# Tuning an antibody Fv against a WYL domain-containing protein

The starting design is an antibody Fv that sits across the strands of a WYL domain-containing protein from the Terrabacteria group.

Target: MKTIAKPIEMISWTEEDGRIHPVKFKITTHEGERQVYRVLQIYTTELDRVAGNKVYRFTCEIAINAMIKLCEIRYDLDSCRWVLFKI

Starting design: VH: QVQLPESGPRLVKPSETLSLTCSVSGESITSNNIQWTWIRQHPGKGLEWIGNIHNSGVALYSPSLKTRLTISIDTSKNQFYLRLNSATAADTAVYYCARIRGRLINEYTPSRTFDVWGQGTTVTVSS VL: DIVMTQSPLSLPVTPGEPASISCRSSQSLKDRDGNDGLDWYLQKPGQSPQLLIYLASKRYSGVPDRFSGSGSGTYFTLKISRVEAEDVGVYYCMQNLQLPYTFGQGTKVEIK

Here is the predicted structure of the unmutated complex.
């Protein structure tokens, strides 16, 4: 996987106990086109510290058009921002 | 251990909705690393992937069926469902539920296989 | 859609003999990390399909070692080193590289 660290818009699901999961996200292309990506399944969820912040790290499989790809999505618990970190 | 029995009407009239239930036993339907799947097998033909659903509610559909197809999940009943609107004789098939259990063999090698299948249920679309 | 083409479609065998089934895809099944998204399934008479081989060459748990998968890119082979009577049925290759997932048309293996 290649590091891109791209900020993304995320639709997430939070369980009653506060556990959060990525569901689907959007990326705007250079040409202004919005592409929607769906999280097919989540292989692992890990909680790390990155530069002093608590960050969830999700290793997921996503669908991009007809292609299926492995990616890493990050959620910063302090800023509440989602990043497509590796793809 | 894990079983995926299919159930629903075996005869469906043309233009009506084909509805099936997959009842999952031996594991929880809420696992994050599973895609719950419908596959069908037409008489005298091979297998056709219909679609799958994750416990998050994210569903993916075969493009050929997408306009008529809904797959849904009910975690409280440990079941997932197939609805195919406007049935025709071409929808006559054996319908299987199956699961994709996602595993990382290593950091770069995901596995996406149908490792468990139901017994199948025959649905006939006829007057 | 990726078209999967199997050969032969019918394969009569004598028990104890080897058997070989080929599967060709209309485009490469390699992902960016070099993995081949190709599975083999067996559907025995009156049964649902069962997984034999995944990632082109890996045997699923409980599958006898007389089954082996090989190939890469667009051409794949399933081999049975010595066919047993219980190996009869229809063999399918399937690609899971991209959506929609697609199957070959099947190869019926039967005893002569």
């Amino acid at each position: 996987m290649k590091t891109i660290a791209k900020p993304i818009e995320m639709i997430s699901w939070t369980e009653e106990d506060g556990r959060i999961h990525p569901v689907k996200f959007k990326i705007t292309t250079h040409e202004g086109e919005r592409q929607v990506y769906r999280v097919l399944q989540i292989y692992t969820t890990e909680l790390d510290r990155v530069a002093g912040n608590k960050v969830y790290r999700f290793t997921c499989e996503i669908a991009i058009n007809a292609m299926i790809k492995l990616c890493e999505i990050r959620y910063d618990l302090d800023s509440c921002r989602w990043v497509l970190f590796k793809i | 251990q894990v079983q995926l029995p299919e159930s629903g009407p075996r005869l469906v009239k043309p233009s009506e909705t084909l509805s099936l239930t997959c009842s999952v036993s031996g594991e929880s339907i809420t696992s994050n690393n599973i895609q719950w799947t419908w596959i069908r097998q037409h008489p005298g033909k091979g297998l056709e992937w219909i679609g799958n659903i994750h416990n998050s509610g994210v569903a993916l559909y075969s493009p050929s069926l997408k306009t008529r197809l809904t797959i849904s999940i009910d975690t409280s009943k440990n079941q997932f469902y197939l609805r195919l609107n406007s049935a025709t004789a071409a929808d006559t098939a054996v319908y299987y539920c199956a699961r994709i259990r996602g595993r990382l063999i290593n950091e770069y090698t995901p596995s996406r296989t149908f490792d468990v299948w139901g017994q199948g249920t025959t649905v006939t679309v006829s007057s | 859609d990726i078209v999967m083409t199997q050969s032969p479609l019918s394969l009569p065998v004598t028990p104890g003999e080897p058997a070989s089934i080929s599967c060709r895809s209309s485009q490469s099944l390699k992902d960016r990390d070099g993995n081949d998204g190709l599975d083999w399934y067996l559907q025995k008479p009156g049964q649902s399909p069962q997984l034999l081989i995944y990632l082109a060459s890996k045997r699923y748990s409980g599958v006898p070692d007389r089954f082996s998968g090989s190939g890469s890119g667009t051409y794949f082979t399933l081999k049975i080193s010595r066919v047993e009577a219980e190996d009869v049925g229809v063999y399918y290759c399937m690609q899971n590289l991209q959506l929609p997932y697609t199957f070959g048309q099947g190869t019926k293996v039967e005893i002569k």

Antibody residues carry H: or L: for the heavy or light chain, while unprefixed residues belong to the target. Numbering is sequential along each chain.

CDR-H1 and CDR-H2 gather around Leu40, Gln41 and Ile42. CDR-H3 covers Tyr43 and Leu70, and its H:Arg112 forms a salt bridge with Glu61. The light chain reaches Ala66 through Leu70.

All structures and binding effects here are model predictions, not experimental findings. Each candidate is built on and compared with the reference, the best design so far.

## H:His54→Tyr, H:Val58→Ile and L:Arg32→Ser

Together these swaps are predicted to stabilize the complex, and the candidate becomes the reference. In CDR-H2, H:Tyr54 keeps histidine's contacts with Leu40 and Gln41 and adds a hydrogen bond to Glu61. The larger H:Ile58 touches Leu40 as well as Arg38. In CDR-L1, serine gives up arginine's hydrogen bonds to the target backbone but removes a positive charge beside Lys69. Any of these could contribute.

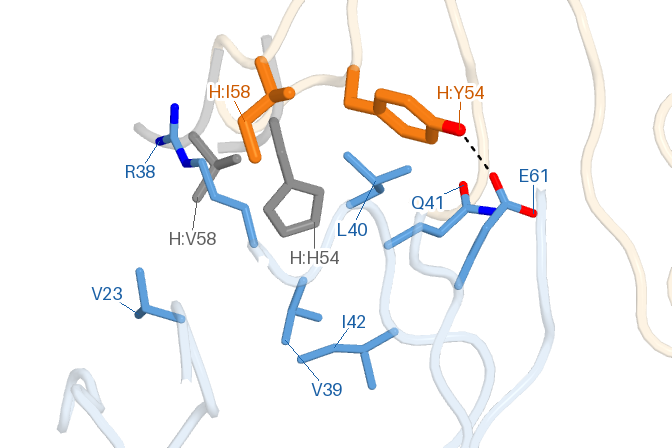
H:His54→Tyr and H:Val58→Ile near Arg38, Leu40, Gln41 and Glu61, with old side chains gray, new ones orange and target residues blue. These views use one predicted model apiece and draw its polar contacts as dashes; some don't hold up in repeat predictions, and the text doesn't count them.

## H:Ile58→Val, H:Leu104→Gly and L:Asp33→Asn

This candidate is predicted to destabilize the complex sharply. Valine still reaches Arg38 and Leu40, so the likelier costs lie elsewhere. Glycine strips CDR-H3 of the leucine resting against Tyr43, Thr59 and Leu70, while L:Asn33 loses aspartate's hydrogen bond to the Met1 backbone. The antibody also settles into a different position.

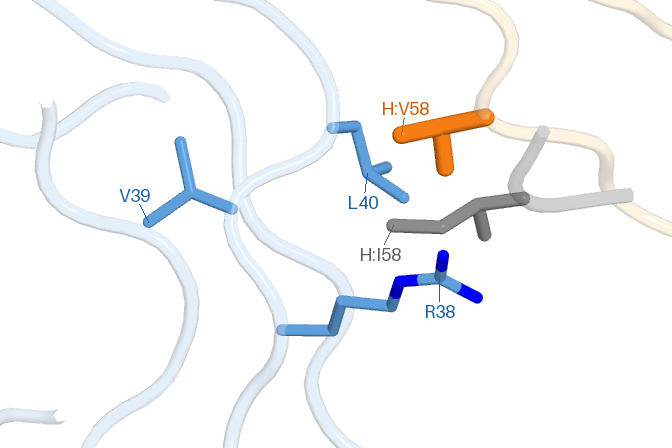
H:Ile58→Val beside Arg38, Val39 and Leu40.

## H:Gly102→Trp and H:Arg112→Met

Strong destabilization is predicted for this CDR-H3 pair, and the model cannot place the antibody reliably. Only the old contacts offer clues. H:Gly102 lies near Gln41 and Tyr43, where tryptophan may not fit, and neutral methionine cannot replace arginine's salt bridge with Glu61.

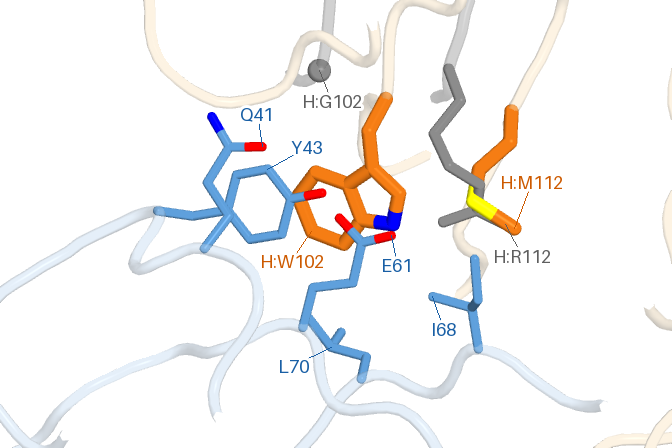
H:Gly102→Trp and H:Arg112→Met with Gln41, Tyr43, Glu61 and Ile68.

## H:Leu104→Phe, L:Leu99→Ser and L:Tyr101→Asn

These swaps are predicted to destabilize the complex greatly, leaving its arrangement uncertain. In the reference, both CDR-L3 residues lean against Ile68, and smaller polar replacements would probably cover that hydrophobic side chain poorly. Phenylalanine may also be the wrong shape for leucine's place by Tyr43 and Leu70.

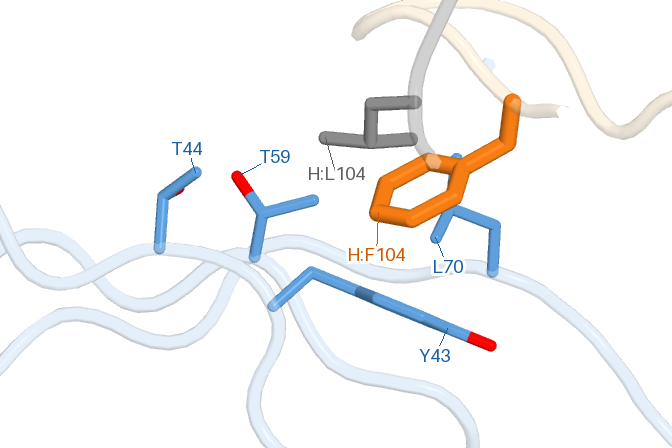
H:Leu104→Phe among Tyr43, Thr59 and Leu70.

## H:Leu60→Phe, H:Gly102→Ser and L:Ser32→Asp

The model predicts that this combination stabilizes the complex, making it the new reference. H:Phe60 extends CDR-H2's hydrophobic contact from Leu40 to Ala63. H:Ser102 hydrogen-bonds to Gln41 and nestles against Tyr43, both of which glycine only grazed. L:Asp32 forms a salt bridge with Lys69, so a position that began with a like charge now complements it. The gain cannot be assigned to one swap.

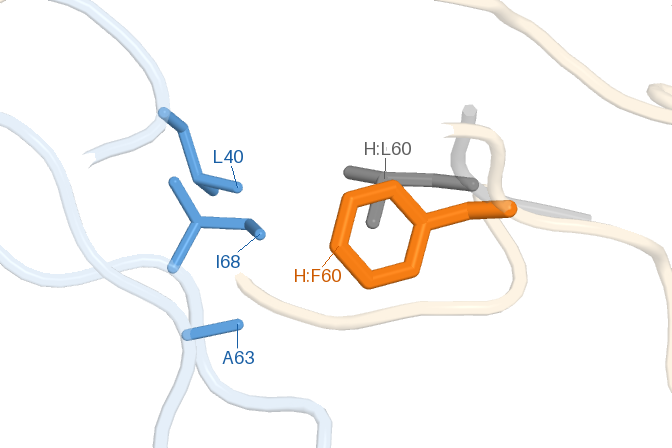
H:Leu60→Phe next to Leu40, Ala63 and Ile68.

## H:Asn33→Trp and H:Ser56→Asn

This pair is predicted to stabilize the complex and is carried into the reference. Both old residues only skimmed the target. In CDR-H1, H:Trp33 lies against Tyr43 and hydrogen-bonds to the Ile42 backbone, while in CDR-H2, H:Asn56 bonds to the backbone of Val39 and Leu40. Satisfying these exposed backbone groups plausibly outweighs some lost light-chain contact with Ile68.

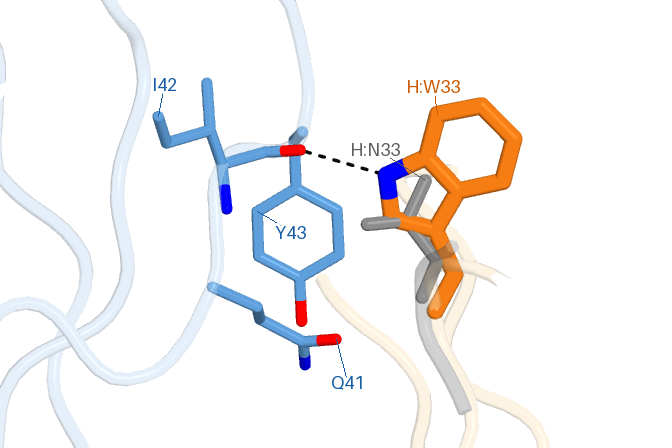
H:Asn33→Trp alongside Gln41, Ile42 and Tyr43.

## H:Tyr54→Phe, H:Ile58→Gln and L:Asp32→Glu

Here the complex is predicted to be much less stable. Without tyrosine's hydroxyl, H:Phe54 cannot bond to Glu61. H:Gln58 loses contact with Arg38, and nearby H:Asn56 lets go of the Leu40 backbone. Since glutamate preserves the Lys69 salt bridge, the CDR-H2 swaps are the likelier cause.

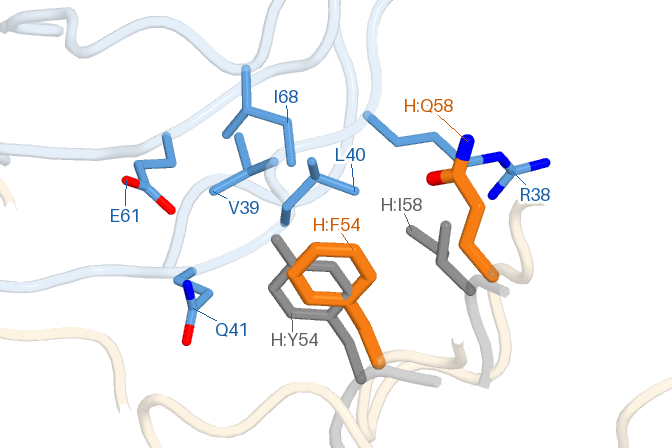
H:Tyr54→Phe and H:Ile58→Gln with Arg38, Leu40, Gln41 and Glu61.

## H:Trp33→Met and H:Arg112→Leu

The two swaps are predicted to destabilize the complex severely. Methionine touches Ile42 and Tyr43 but lacks tryptophan's backbone hydrogen bond. H:Leu112 makes no lasting contact, forfeiting both Glu61 and Ile68. Hydrophobic bulk alone seems a poor substitute for side chains that also make polar bonds.

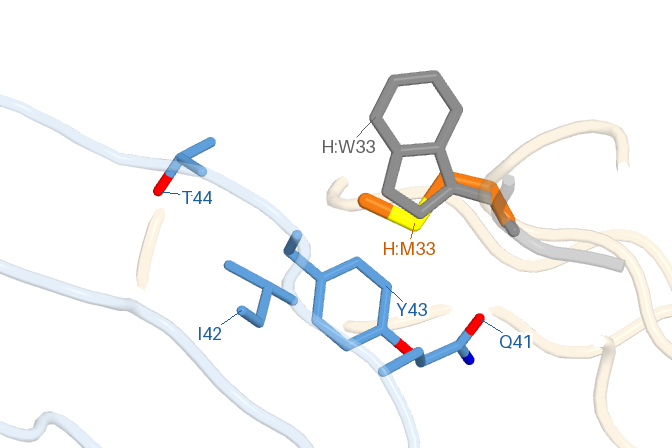
H:Trp33→Met beside Gln41, Ile42 and Tyr43.

## H:Tyr54→His, H:Ser102→Ala and H:Leu104→Val

A large loss of stability is predicted, with no trustworthy binding geometry. Histidine did not bond to Glu61 in the starting design, alanine lacks the hydroxyl that engages Gln41, and valine may be too short for Tyr43 and Leu70. These explanations remain tentative.

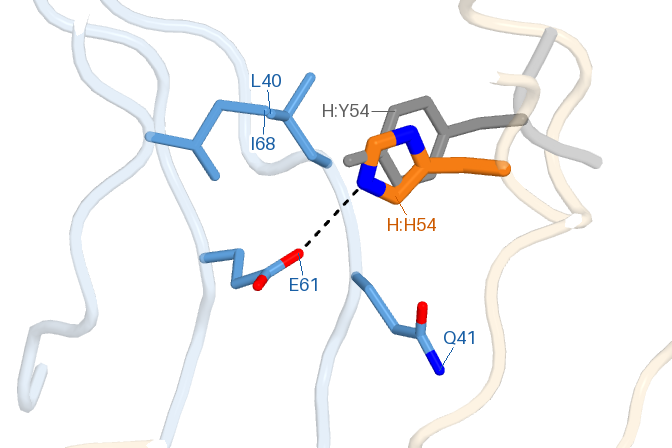
H:Tyr54→His near Leu40, Gln41 and Glu61.

## L:Asp33→Tyr and L:Leu97→Ser

Predicted stability is essentially unchanged, so the reference stays. L:Tyr33 trades a bond to the Met1 backbone for one to the Leu70 backbone, and also rests against Leu70. In CDR-L3, serine retains little of leucine's contact with Met67. The H:Tyr54 bond to Glu61 disappears too, suggesting that its loss can be offset.

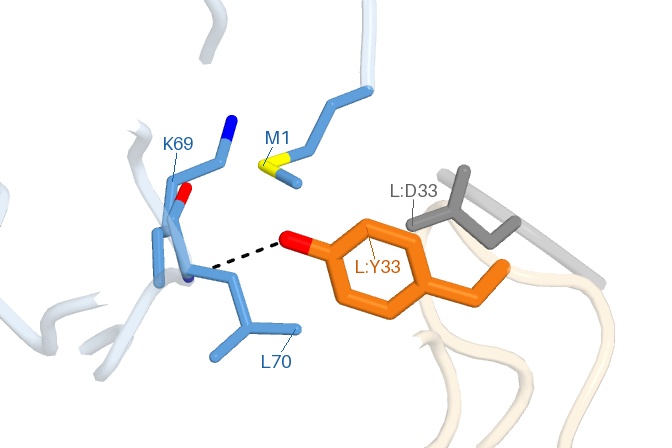
L:Asp33→Tyr with Met1, Lys69 and Leu70.

## H:Pro110→Phe, L:Leu97→His and L:Gln98→Gly

This trio is predicted to destabilize the complex substantially. In CDR-H3, phenylalanine keeps proline's Leu70 contact and adds Tyr43, but H:Leu104 loses Tyr43, and H:Trp33 and H:Ser102 lose their hydrogen bonds. The ring may be crowding its neighbors. Histidine still meets Met67, whereas glycine surrenders most of glutamine's contact with Ala66 and Met67.

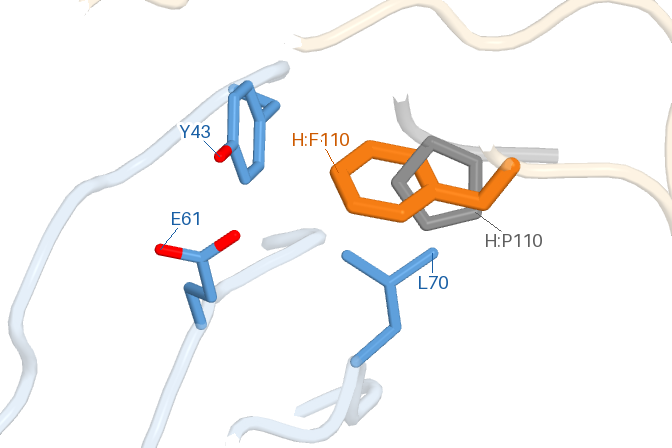
H:Pro110→Phe near Tyr43, Glu61 and Leu70.

## H:Glu107→Arg, L:Leu97→Met and L:Leu99→Trp

The model predicts about the same stability, and the swaps are not kept. In CDR-H3, H:Glu107 pairs with Lys86 but sits near Glu72. Arginine reverses the compromise, pairing with Glu72 while approaching Arg57, Arg74 and Lys86. L:Met97 gains a backbone bond with Ile68, and L:Trp99 spreads onto Leu40 and Ala63. Charge repulsion may cancel those additions.

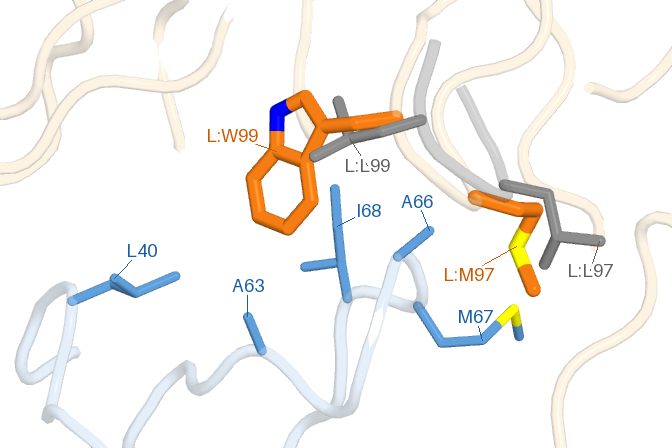
L:Leu99→Trp and L:Leu97→Met among Leu40, Ala63, Ala66, Met67 and Ile68.

## H:Asn56→Phe and H:Arg112→His

These changes are predicted to destabilize the complex. Phenylalanine lies against Arg38 and Leu40 but cannot make asparagine's bonds to the backbone. Histidine hydrogen-bonds to Glu61, probably a weaker link than arginine's salt bridge, and no longer reaches Ile68.

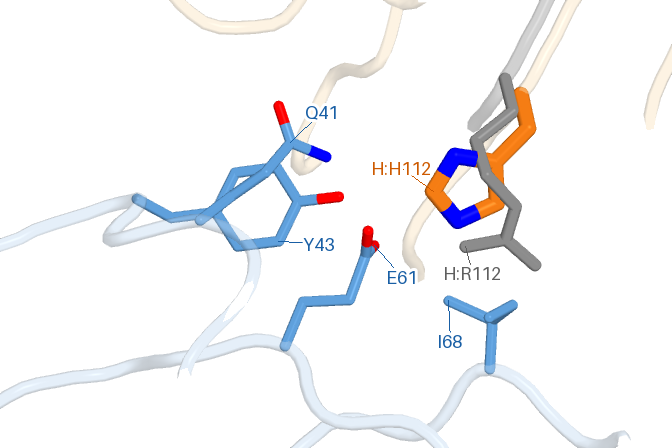
H:Arg112→His with Gln41, Tyr43, Glu61 and Ile68.

## H:Asn56→Ser, H:Ser102→Gly and H:Tyr108→Ser

Shrinking these side chains is predicted to destabilize the complex considerably. The first two swaps restore starting residues and lose their hydrogen bonds to Val39, Leu40 and Gln41. In CDR-H3, H:Ser108 stays against Met1 and bonds to its backbone but drops tyrosine's bond to Lys86. The result fits an important role for polar contacts along the strand.

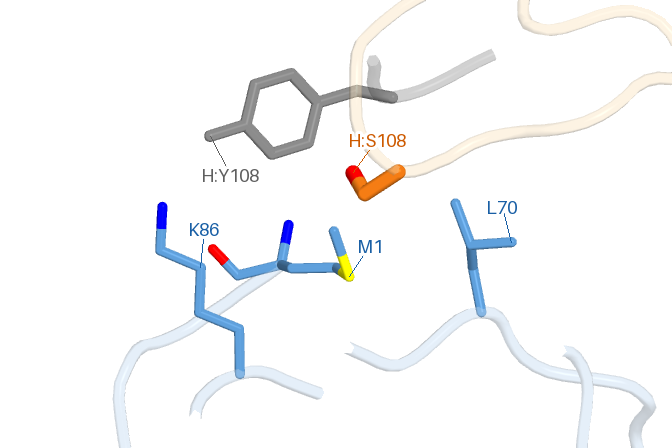
H:Tyr108→Ser near Met1, Leu70 and Lys86.

## H:Tyr108→Lys and L:Asp33→Tyr

This candidate is predicted to leave stability about level and does not replace the reference. Lysine abandons Met1 and Lys86 and only brushes Leu70. L:Tyr33 again engages Leu70 and its backbone, and the H:Tyr54 bond to Glu61 again disappears. Either the lost contacts matter little here or the new tyrosine compensates.

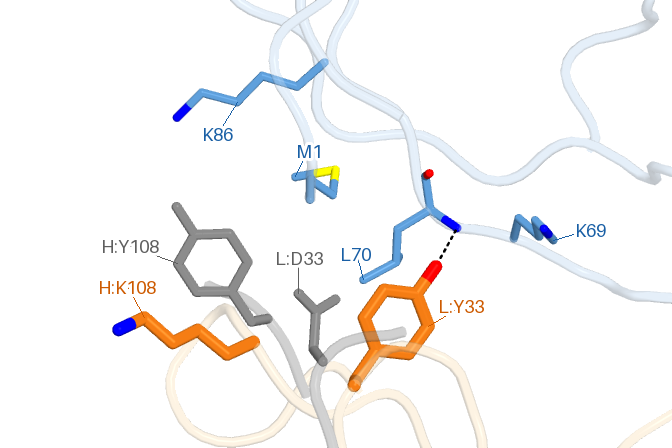
L:Asp33→Tyr and H:Tyr108→Lys with Met1, Lys69, Leu70 and Lys86.

## H:Phe60→Ser, H:Leu104→Pro and L:Leu99→Phe

The prediction is a heavily destabilized complex. L:Phe99 preserves leucine's contacts with Ala66 and Ile68, pointing suspicion at the heavy chain. Serine loses Ala63 and most contact with Leu40, and proline leaves Tyr43 and Leu70. The antibody repositions, forming new hydrogen bonds but breaking those from H:Trp33 to Ile42 and H:Asn56 to Val39.

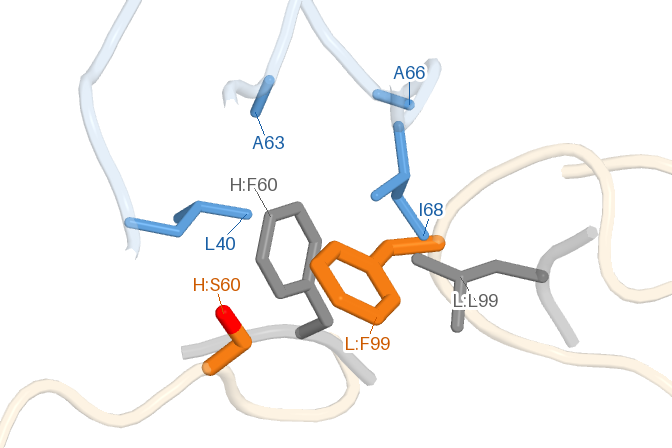
L:Leu99→Phe and H:Phe60→Ser around Leu40, Ala63, Ala66 and Ile68.

## The final design and what the target wants

The best design is the reference established by H:Asn33→Trp and H:Ser56→Asn. It also carries H:Tyr54, H:Ile58, H:Phe60, H:Ser102 and L:Asp32. Its complex is predicted to be far more stable than the starting one, with a confidently modelled interface.

Final design: VH: QVQLPESGPRLVKPSETLSLTCSVSGESITSNWIQWTWIRQHPGKGLEWIGNIYNNGIAFYSPSLKTRLTISIDTSKNQFYLRLNSATAADTAVYYCARIRSRLINEYTPSRTFDVWGQGTTVTVSS VL: DIVMTQSPLSLPVTPGEPASISCRSSQSLKDDDGNDGLDWYLQKPGQSPQLLIYLASKRYSGVPDRFSGSGSGTYFTLKISRVEAEDVGVYYCMQNLQLPYTFGQGTKVEIK

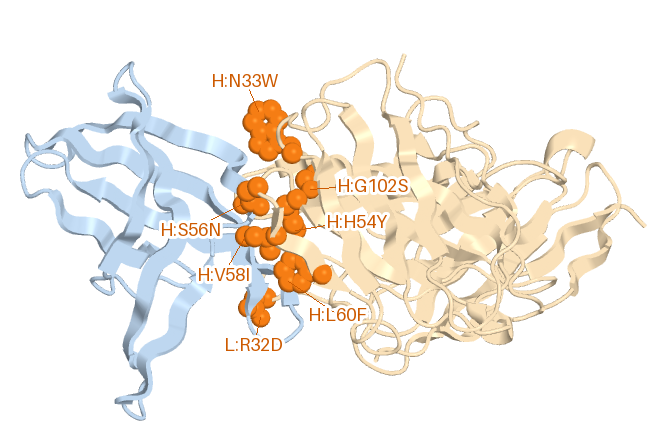
The whole final complex, with the target pale blue, the binder pale orange and side chains that differ from the start as orange spheres.

Because the swaps came in groups, individual preferences are inferences. Along Val39 to Tyr43, the predictions favor hydrogen-bonding side chains: H:Trp33 and H:Asn56 for the backbone, and the small H:Ser102 for Gln41. Around Leu40, they favor hydrophobic cover from H:Tyr54, H:Ile58 and H:Phe60. They also favor complementary charges, with H:Arg112 facing Glu61 and an acidic residue such as L:Asp32 facing Lys69.

Leucine appears to suit H:104, against Tyr43 and Leu70, since every candidate replacing it is predicted to be far less stable. CDR-L3 seems to need hydrophobic contact with Ile68, while L:33, L:97, H:107 and H:108 look more tolerant. The predictions argue against bulky rings at H:102 or H:110, against giving up H:Arg112, and against trading hydrogen bonds along the strand for hydrophobic contact alone.